Nanobody variants against Pseudomonas HxsD

An arginine on a helix of HxsD, the Pseudomonas His-Xaa-Ser system protein, meets the starting nanobody through a salt bridge, a hydrogen bond and nonpolar packing at once. All structures and binding effects described here come from computation, not experiment.

Target sequence: MAGLAELIFDSQLYGAEAIQKAAYRAMHAFTLDLKVDGDNILCKLIGNITTEHAAFERAVEEFRKDVLDYQLRAQLQAETAPIRNLIIGLAFSNARLNPSE

Starting nanobody (VHH) sequence: QLQLVESGGGLVQAGGSLRLSCTASGRSYFMGWFRQGPGKEREFVARIIVSSGTPYYADSVKGRFTISRDNAKNTLYLQMNSLKSEDTAVYYCAAKPDNLVFTDENYDSWGKGTRVTVSS

Predicted structure:
């Protein structure tokens, strides 16, 4: 019997990209049905037929943690991208001016 | 944990109606009703996603029972229509503060229960 879980994220705090990235890592254990409903993202998680119930539960908990991690990474990347791109540009400019090093 | 107080149980004739209420002390992502009949294990009746109002029902009560919530009063309702003798049970309110629920998972917070007796 396939496992079933429901998981809710606030759509103002979480994006679909973070959820999709986390779901890709979990696709060995379950499939994801995702629906945006107002201020919520509703995740229906359906265990694969071959996945034991305990393994399904562990994968769902890992998925929830992965969504938080991917969302944080996305926020940090967006906040630092202008400075990171400037630093990379300066590094390449300096390399061209001092090629002997 | 959340404090849950049920009310509205009583004796009713078959085919009749009752409305159960459950007042909660705090917020949760899921709320629901469970019941335990004489000599039976506790069974799921209905649940609601608090933020959207989306309901889910056990097959045995679908079409007869309606779950709803008054957000201002933080109160969960169960409207029970077309009652049958097999609906006789202690009805429990339950809440899940966490944003994740498995279909068969026990909820974290439970009320003391309210008795419903359906006579023939």
């Amino acid at each position: 019997m396939a496992g079933l879980a429901e998981l809710i994220f606030d759509s103002q705090l979480y994006g679909a990209e973070a959820i999709q990235k986390a779901a890709y890592r979990a696709m060995h254990a379950f499939t994801l049905d995702l629906k945006v409903d107002g201020d919520n993202i509703l995740c229906k998680l359906i265990g694969n037929i071959t996945t034991e119930h305990a393994a399904f539960e562990r994968a769902v908990e890992e998925f929830r943690k992965d969504v938080l991690d991917y969302q944080l990474r996305a926020q940090l990347q967006a906040e630092t991208a202008p400075i990171r791109n400037l630093i990379i540009g300066l590094a390449f400019s300096n390399a061209r001016l001092n090629p002997s090093e | 944990q959340l404090q849950l107080v049920e009310s509205g149980g009583g004796l009713v004739q078959a085919g009749g109606s009752l409305r159960l209420s459950c007042t909660a002390s705090g917020r949760s992502y899921f709320m629901g009703w469970f019941r335990q009949g004489p000599g039976k294990e506790r069974e799921f009746v209905a649940r609601i996603i608090v933020s959207s109002g989306t309901p889910y029902y056990a097959d045995s009560v679908k079409g007869r029972f309606t779950i709803s919530r008054d957000n201002a009063k933080n109160t969960l309702y169960l409207q029970m229509n077309s009652l049958k003798s097999e609906d006789t049970a202690v009805y429990y309110c339950a809440a899940k503060p966490d944003n994740l629920v498995f279909t068969d998972e026990n909820y974290d917070s439970w009320g003391k229960g309210t008795r419903v007796t359906v006579s023939s």

Numbering is sequential along each chain, with no antibody scheme. The arginine is target Arg64, and its partners are binder Asp98, Asn99 and Leu100. Their loop also pairs with a target strand, backbone to backbone: binder Asn99, Val101 and Thr103 bond to target Ile8, Glu6 and Leu4, respectively. Each variant is made from the incumbent, the best design so far, and its replacements carry forward only if it ranks higher.

1. The replacement p.Asp98Asn neutralizes the binder aspartate that forms a salt bridge with target Arg64. Predicted affinity decreases sharply, and the variant has no reliable docked arrangement. Asparagine is almost the same shape as aspartate, so the negative charge is probably what matters here.

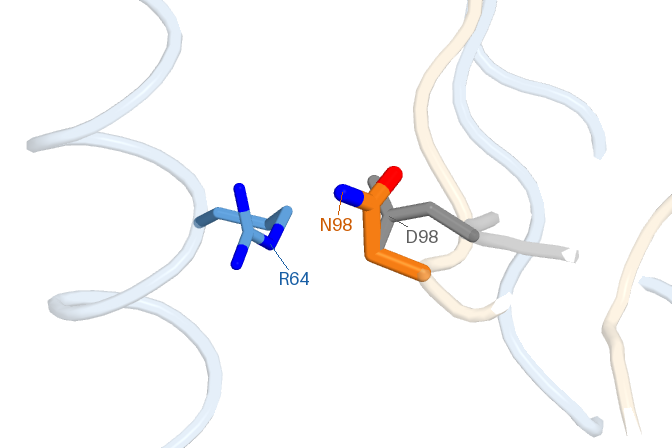
Binder p.Asp98Asn beside target Arg64, with the old side chain gray, the new one orange and the target blue. Here and below, any dashes link polar atoms that lie close in one sampled model; the text counts only contacts that most of the models share.

2. This variant combines p.Arg47Trp and p.Leu100Ile. Binder Arg47 pairs with the charge of target Glu6, while Leu100 rests against target Leu7, Val60 and Arg64. The variant ranks far lower, and its placement is uncertain. A lost salt bridge, the bulk of tryptophan or the branching of isoleucine near the backbone could each be responsible.

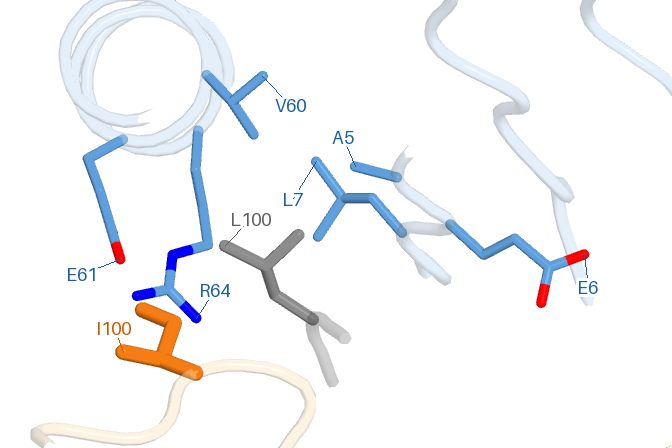
Binder p.Leu100Ile, overlaid on the incumbent's pose, with target Leu7, Val60 and Arg64.

3. With p.Thr103Leu, the binder exchanges a threonine that touches target Leu4 and bonds to its backbone through both main chain and side chain. The modelled interaction gets stronger, and this variant becomes the incumbent. Leu103 keeps the main-chain bond and lies against both Leu4 and Glu6 of the target. Broader packing along the strand appears to outweigh the lost hydroxyl bond.

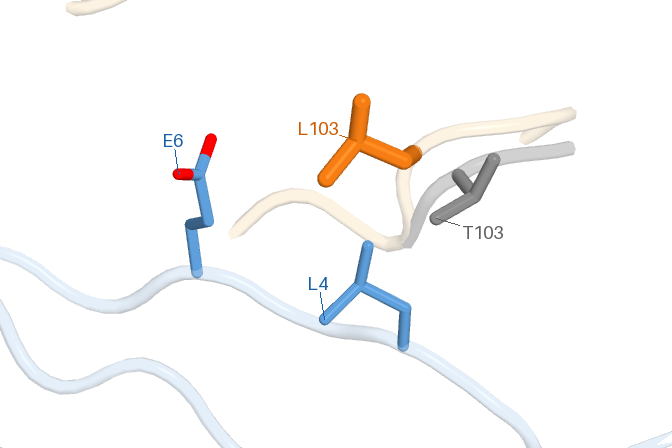
Binder p.Thr103Leu with target Leu4 and Glu6.

4. Binder Phe102 sits between strand and helix, against target Ala5, Phe56, Glu57 and Val60, and p.Phe102Tyr adds a hydroxyl to its ring. Predicted affinity decreases. Tyrosine keeps the same neighbours, and binder Asn99 gains packing against target Ile8, so the contacts do not explain the decline. The hydroxyl may be costly to bury in this largely nonpolar spot.

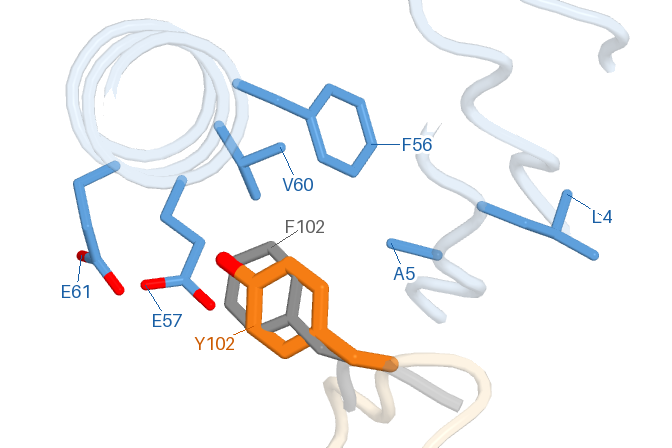
Binder p.Phe102Tyr among target Ala5, Phe56, Glu57 and Val60.

5. At the same position, p.Phe102Thr trades the ring that touches target Ala5, Phe56, Glu57 and Val60 for a small polar side chain. The modelled interaction gets much weaker, with no dependable pose. Threonine is probably too short to fill the space between strand and helix.

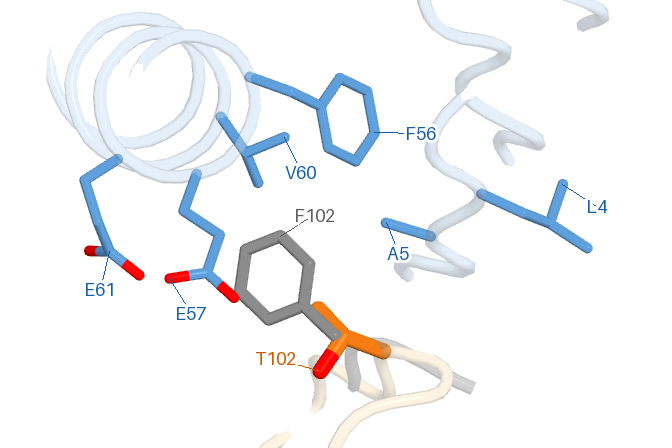
Binder p.Phe102Thr with target Ala5, Phe56, Glu57 and Val60.

6. The replacement p.Phe30Tyr adds a hydroxyl to the binder ring lying over target Glu6 and Ile8. This variant ranks far below the incumbent. No trustworthy pose emerges to show why, though the site may have little room for a longer ring with a polar tip.

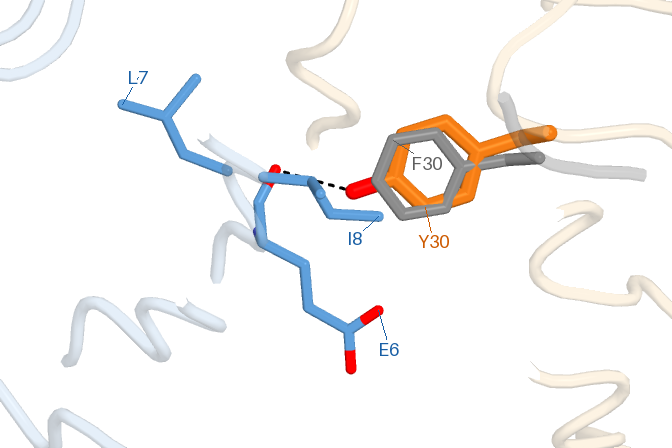
Binder p.Phe30Tyr beside target Glu6, Leu7 and Ile8.

7. Here p.Phe102Thr comes with p.Leu103Gly. Binder Phe102 contacts target Ala5, Phe56, Glu57 and Val60, and Leu103 covers target Leu4 and Glu6 while bonding to the Leu4 backbone. Predicted affinity decreases greatly, and the complex is poorly defined. The threonine alone does comparable harm in variant 5, so any further cost of a flexible glycine is unknown.

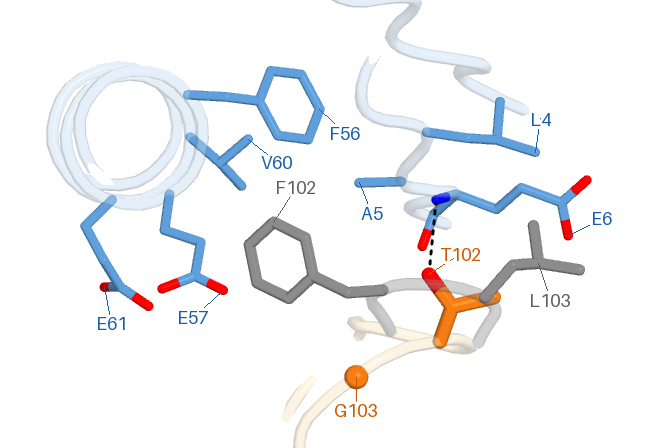
Binder p.Phe102Thr and p.Leu103Gly with target Leu4, Ala5, Glu6, Phe56 and Val60.

8. Together, p.Thr54Ser and p.Val101Ala trim two binder side chains. In the incumbent, Thr54 hydrogen-bonds to target Asp37, and Val101 pairs with the backbone of target Glu6. The ranking is essentially unchanged, and the incumbent stays. Both bonds persist, plausibly because serine retains a hydroxyl and backbone pairing does not require valine's methyl groups.

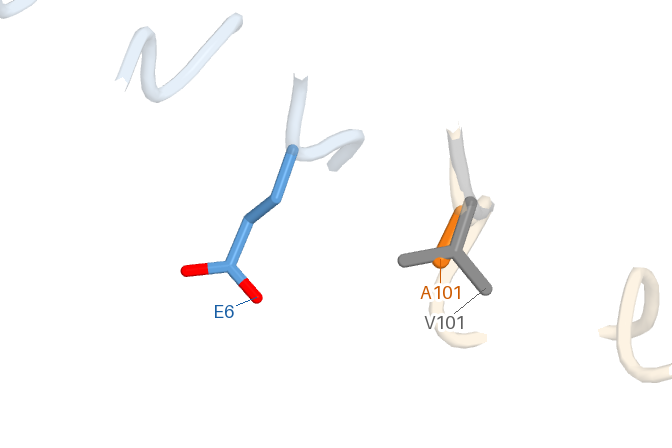
Binder p.Val101Ala opposite target Glu6.

9. Binder Tyr29 leans on target Ile8, and p.Tyr29Phe removes its hydroxyl. The modelled interaction gets weaker. Phenylalanine still reaches Ile8, which leaves the loss unexplained by contacts with the target.

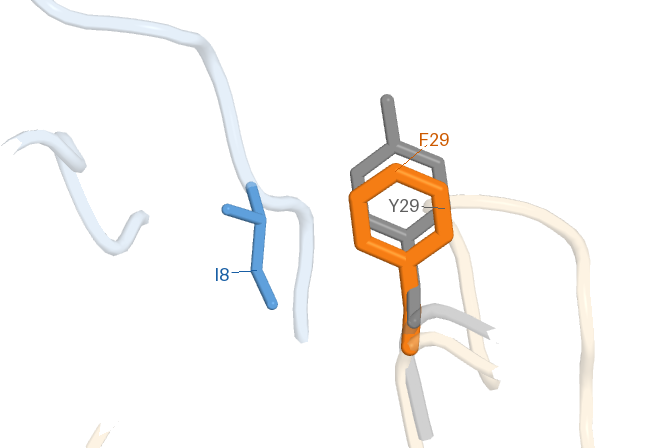
Binder p.Tyr29Phe next to target Ile8.

10. The replacement p.Ser51His puts an imidazole ring where the binder's serine hydrogen-bonds to target Asn40. The variant ranks lower and cannot be placed with confidence. Histidine may be too large for a spacing that suits a short hydroxyl-bearing side chain.

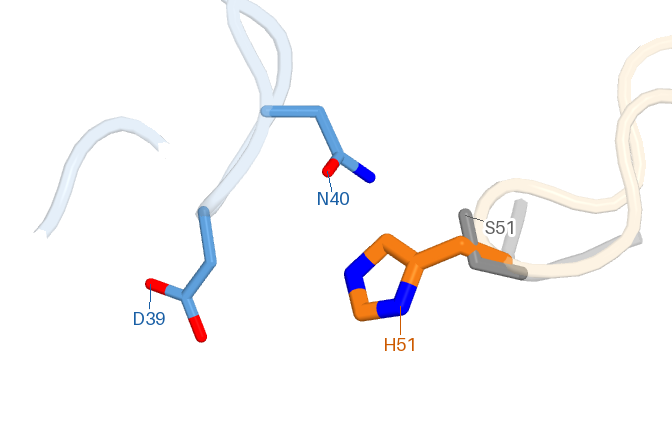
Binder p.Ser51His near target Asp39 and Asn40.

11. In p.Glu105Gly, the binder sheds an acidic side chain that has no consistent contact with the target. Predicted affinity increases, giving a new incumbent. Glycine makes no lasting contact either, so the cause is likely indirect. It may ease the loop's conformation, or reduce long-range repulsion from acidic target residues such as Glu57.

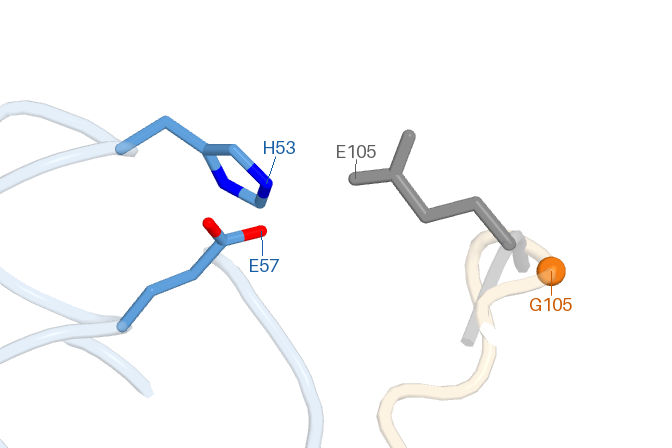
Binder p.Glu105Gly with target His53 and Glu57.

12. This variant joins p.Thr54Asn to p.Pro97Leu. Binder Thr54 hydrogen-bonds to target Asp37, whereas Pro97 has no regular partner on the target. The modelled interaction gets stronger, and both replacements enter the incumbent. Asn54 keeps the bond and also packs against Asp37, while Leu97 still lacks a steady contact. The gain could come from that packing, from freeing the loop of proline's constraint, or from both.

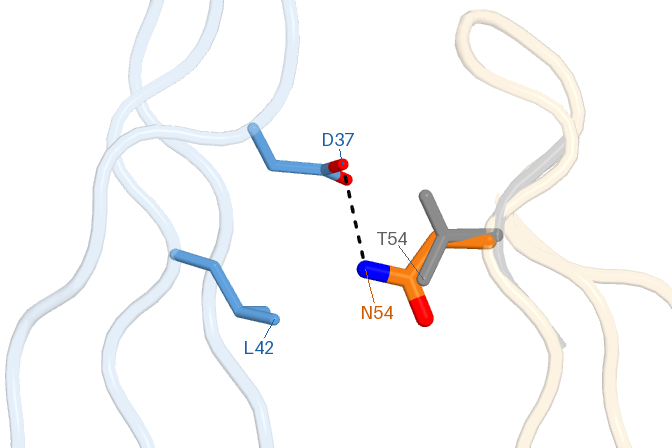
Binder p.Thr54Asn beside target Asp37 and Leu42.

13. The replacements p.Phe30Met and p.Leu100Tyr alter the binder ring over target Glu6 and Ile8 and the leucine against target Leu7, Val60 and Arg64. A large decrease in predicted affinity follows, with no convincing pose. Methionine may lack the flat face that suits the strand, and tyrosine may crowd the helix, but their effects cannot be separated.

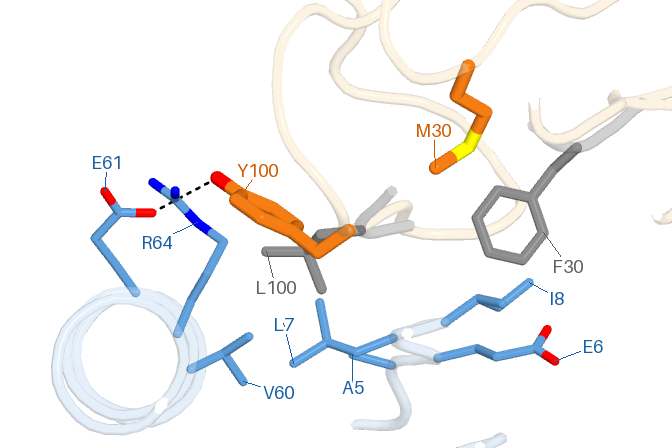
Binder p.Phe30Met and p.Leu100Tyr with target Glu6, Leu7, Ile8, Val60 and Arg64.

14. With p.Ser51Leu, a nonpolar side chain takes the place of the binder hydroxyl bonded to target Asn40. The modelled interaction gets weaker. Leucine only grazes Asn40, and its side chain cannot hydrogen-bond. Taken with the histidine variant, this suggests that the position suits a residue both small and polar.

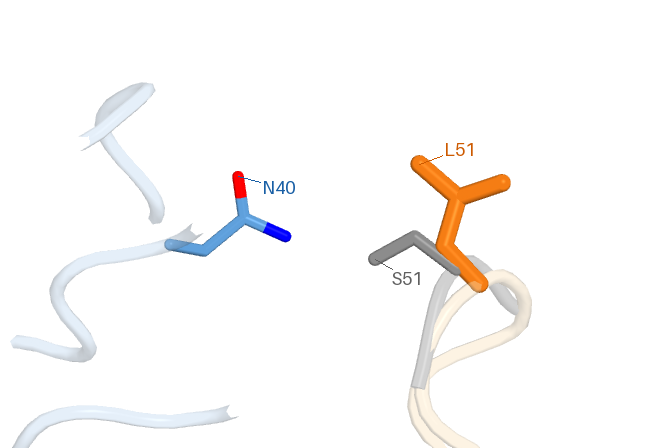
Binder p.Ser51Leu next to target Asn40.

15. Here p.Phe30Tyr is paired with p.Leu100Thr. Binder Phe30 covers target Glu6 and Ile8, and Leu100 meets target Leu7, Val60 and Arg64. The pair ranks far lower. Tyr30 keeps its packing and adds a hydrogen bond to the Glu6 backbone, but Thr100 reaches only Leu7. Losing the helix contacts plausibly hurts, although the tyrosine alone is very costly in variant 6, so threonine cannot be singled out.

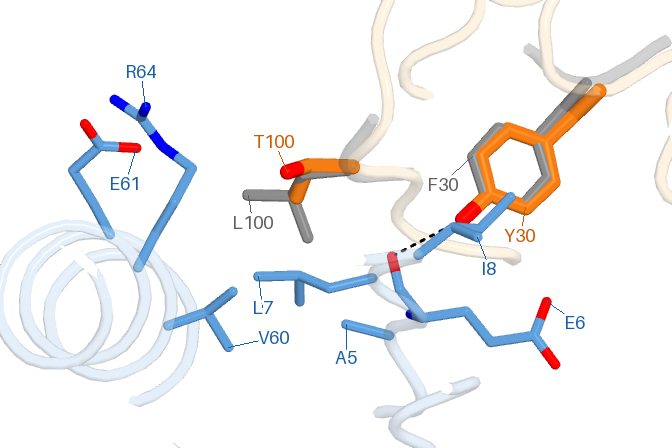
Binder p.Phe30Tyr and p.Leu100Thr among target Glu6, Leu7, Ile8, Val60 and Arg64.

16. Binder Asn54 bonds to and rests against target Asp37, and p.Asn54Lys makes it longer and positively charged. Predicted affinity decreases. Instead of pairing with Asp37, the lysine lies near target Lys35, and binder Leu103 loses its contact with target Glu6. Repulsion between the lysines and the missing Asp37 bond are likely causes.

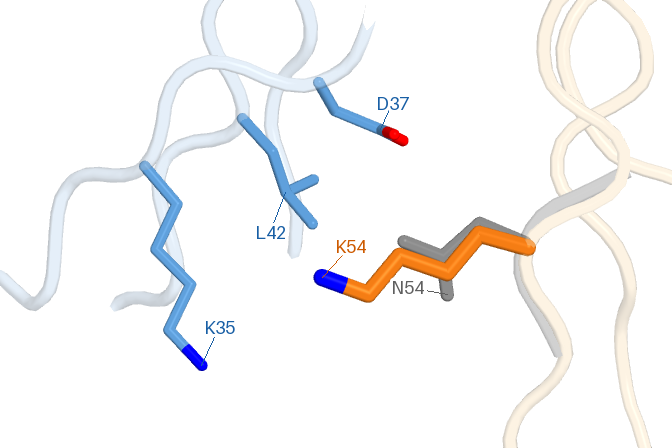
Binder p.Asn54Lys with target Lys35, Asp37 and Leu42.

17. Applied to the present incumbent, p.Phe102Thr again removes the binder ring from target Ala5, Phe56, Glu57 and Val60. The variant ranks lower, a smaller setback than in variant 5. Thr102 merely brushes target Leu4 and Ala5, and binder Leu103 leaves target Glu6. Binder Tyr29 and Asn99 gain packing against target Ile8, as does binder Ser52 against target Asp37, but these contacts apparently cannot make up for the ring's reach to the helix.

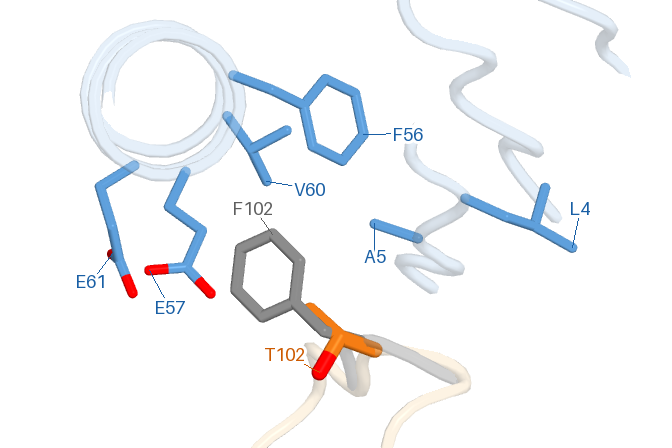
Binder p.Phe102Thr with target Leu4, Ala5, Phe56, Glu57 and Val60.

The best design overall is variant 12, which carries p.Thr54Asn, p.Pro97Leu, p.Thr103Leu and p.Glu105Gly. It ranks far higher than the start, and its interface is predicted with confidence.

Final sequence: QLQLVESGGGLVQAGGSLRLSCTASGRSYFMGWFRQGPGKEREFVARIIVSSGNPYYADSVKGRFTISRDNAKNTLYLQMNSLKSEDTAVYYCAAKLDNLVFLDGNYDSWGKGTRVTVSS

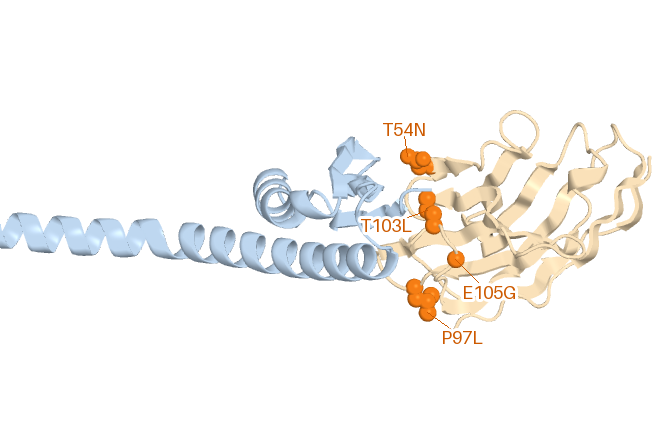
The whole final complex, with the target pale blue, the binder pale orange and side chains that differ from the start as orange spheres.

Against HxsD, the predictions favor a binder loop that pairs with the target strand through the backbone at positions 99, 101 and 103 while its side chains reach the helix. They favor a negative charge at 98 facing target Arg64, phenylalanine at 102 between strand and helix, and leucine at 103 over target Leu4 and Glu6. Binder Phe30 is best kept over the strand, as is Tyr29, for less clear reasons. Binder Leu100 against the helix and Arg47 opposite target Glu6 also look worth retaining, although neither is changed alone.

Near target Asn40 and Asp37, compact neutral hydrogen bonders fare best: serine at binder position 51 and asparagine at 54, the latter introduced together with Leu97. Glycine is preferred to glutamate at 105, and 101 appears to tolerate alanine. The predictions argue against hydroxyls on the rings at 30 and 102, a small side chain at 102, bulk at 51, a neutral amide at 98, and a positive charge at 54 beside target Lys35.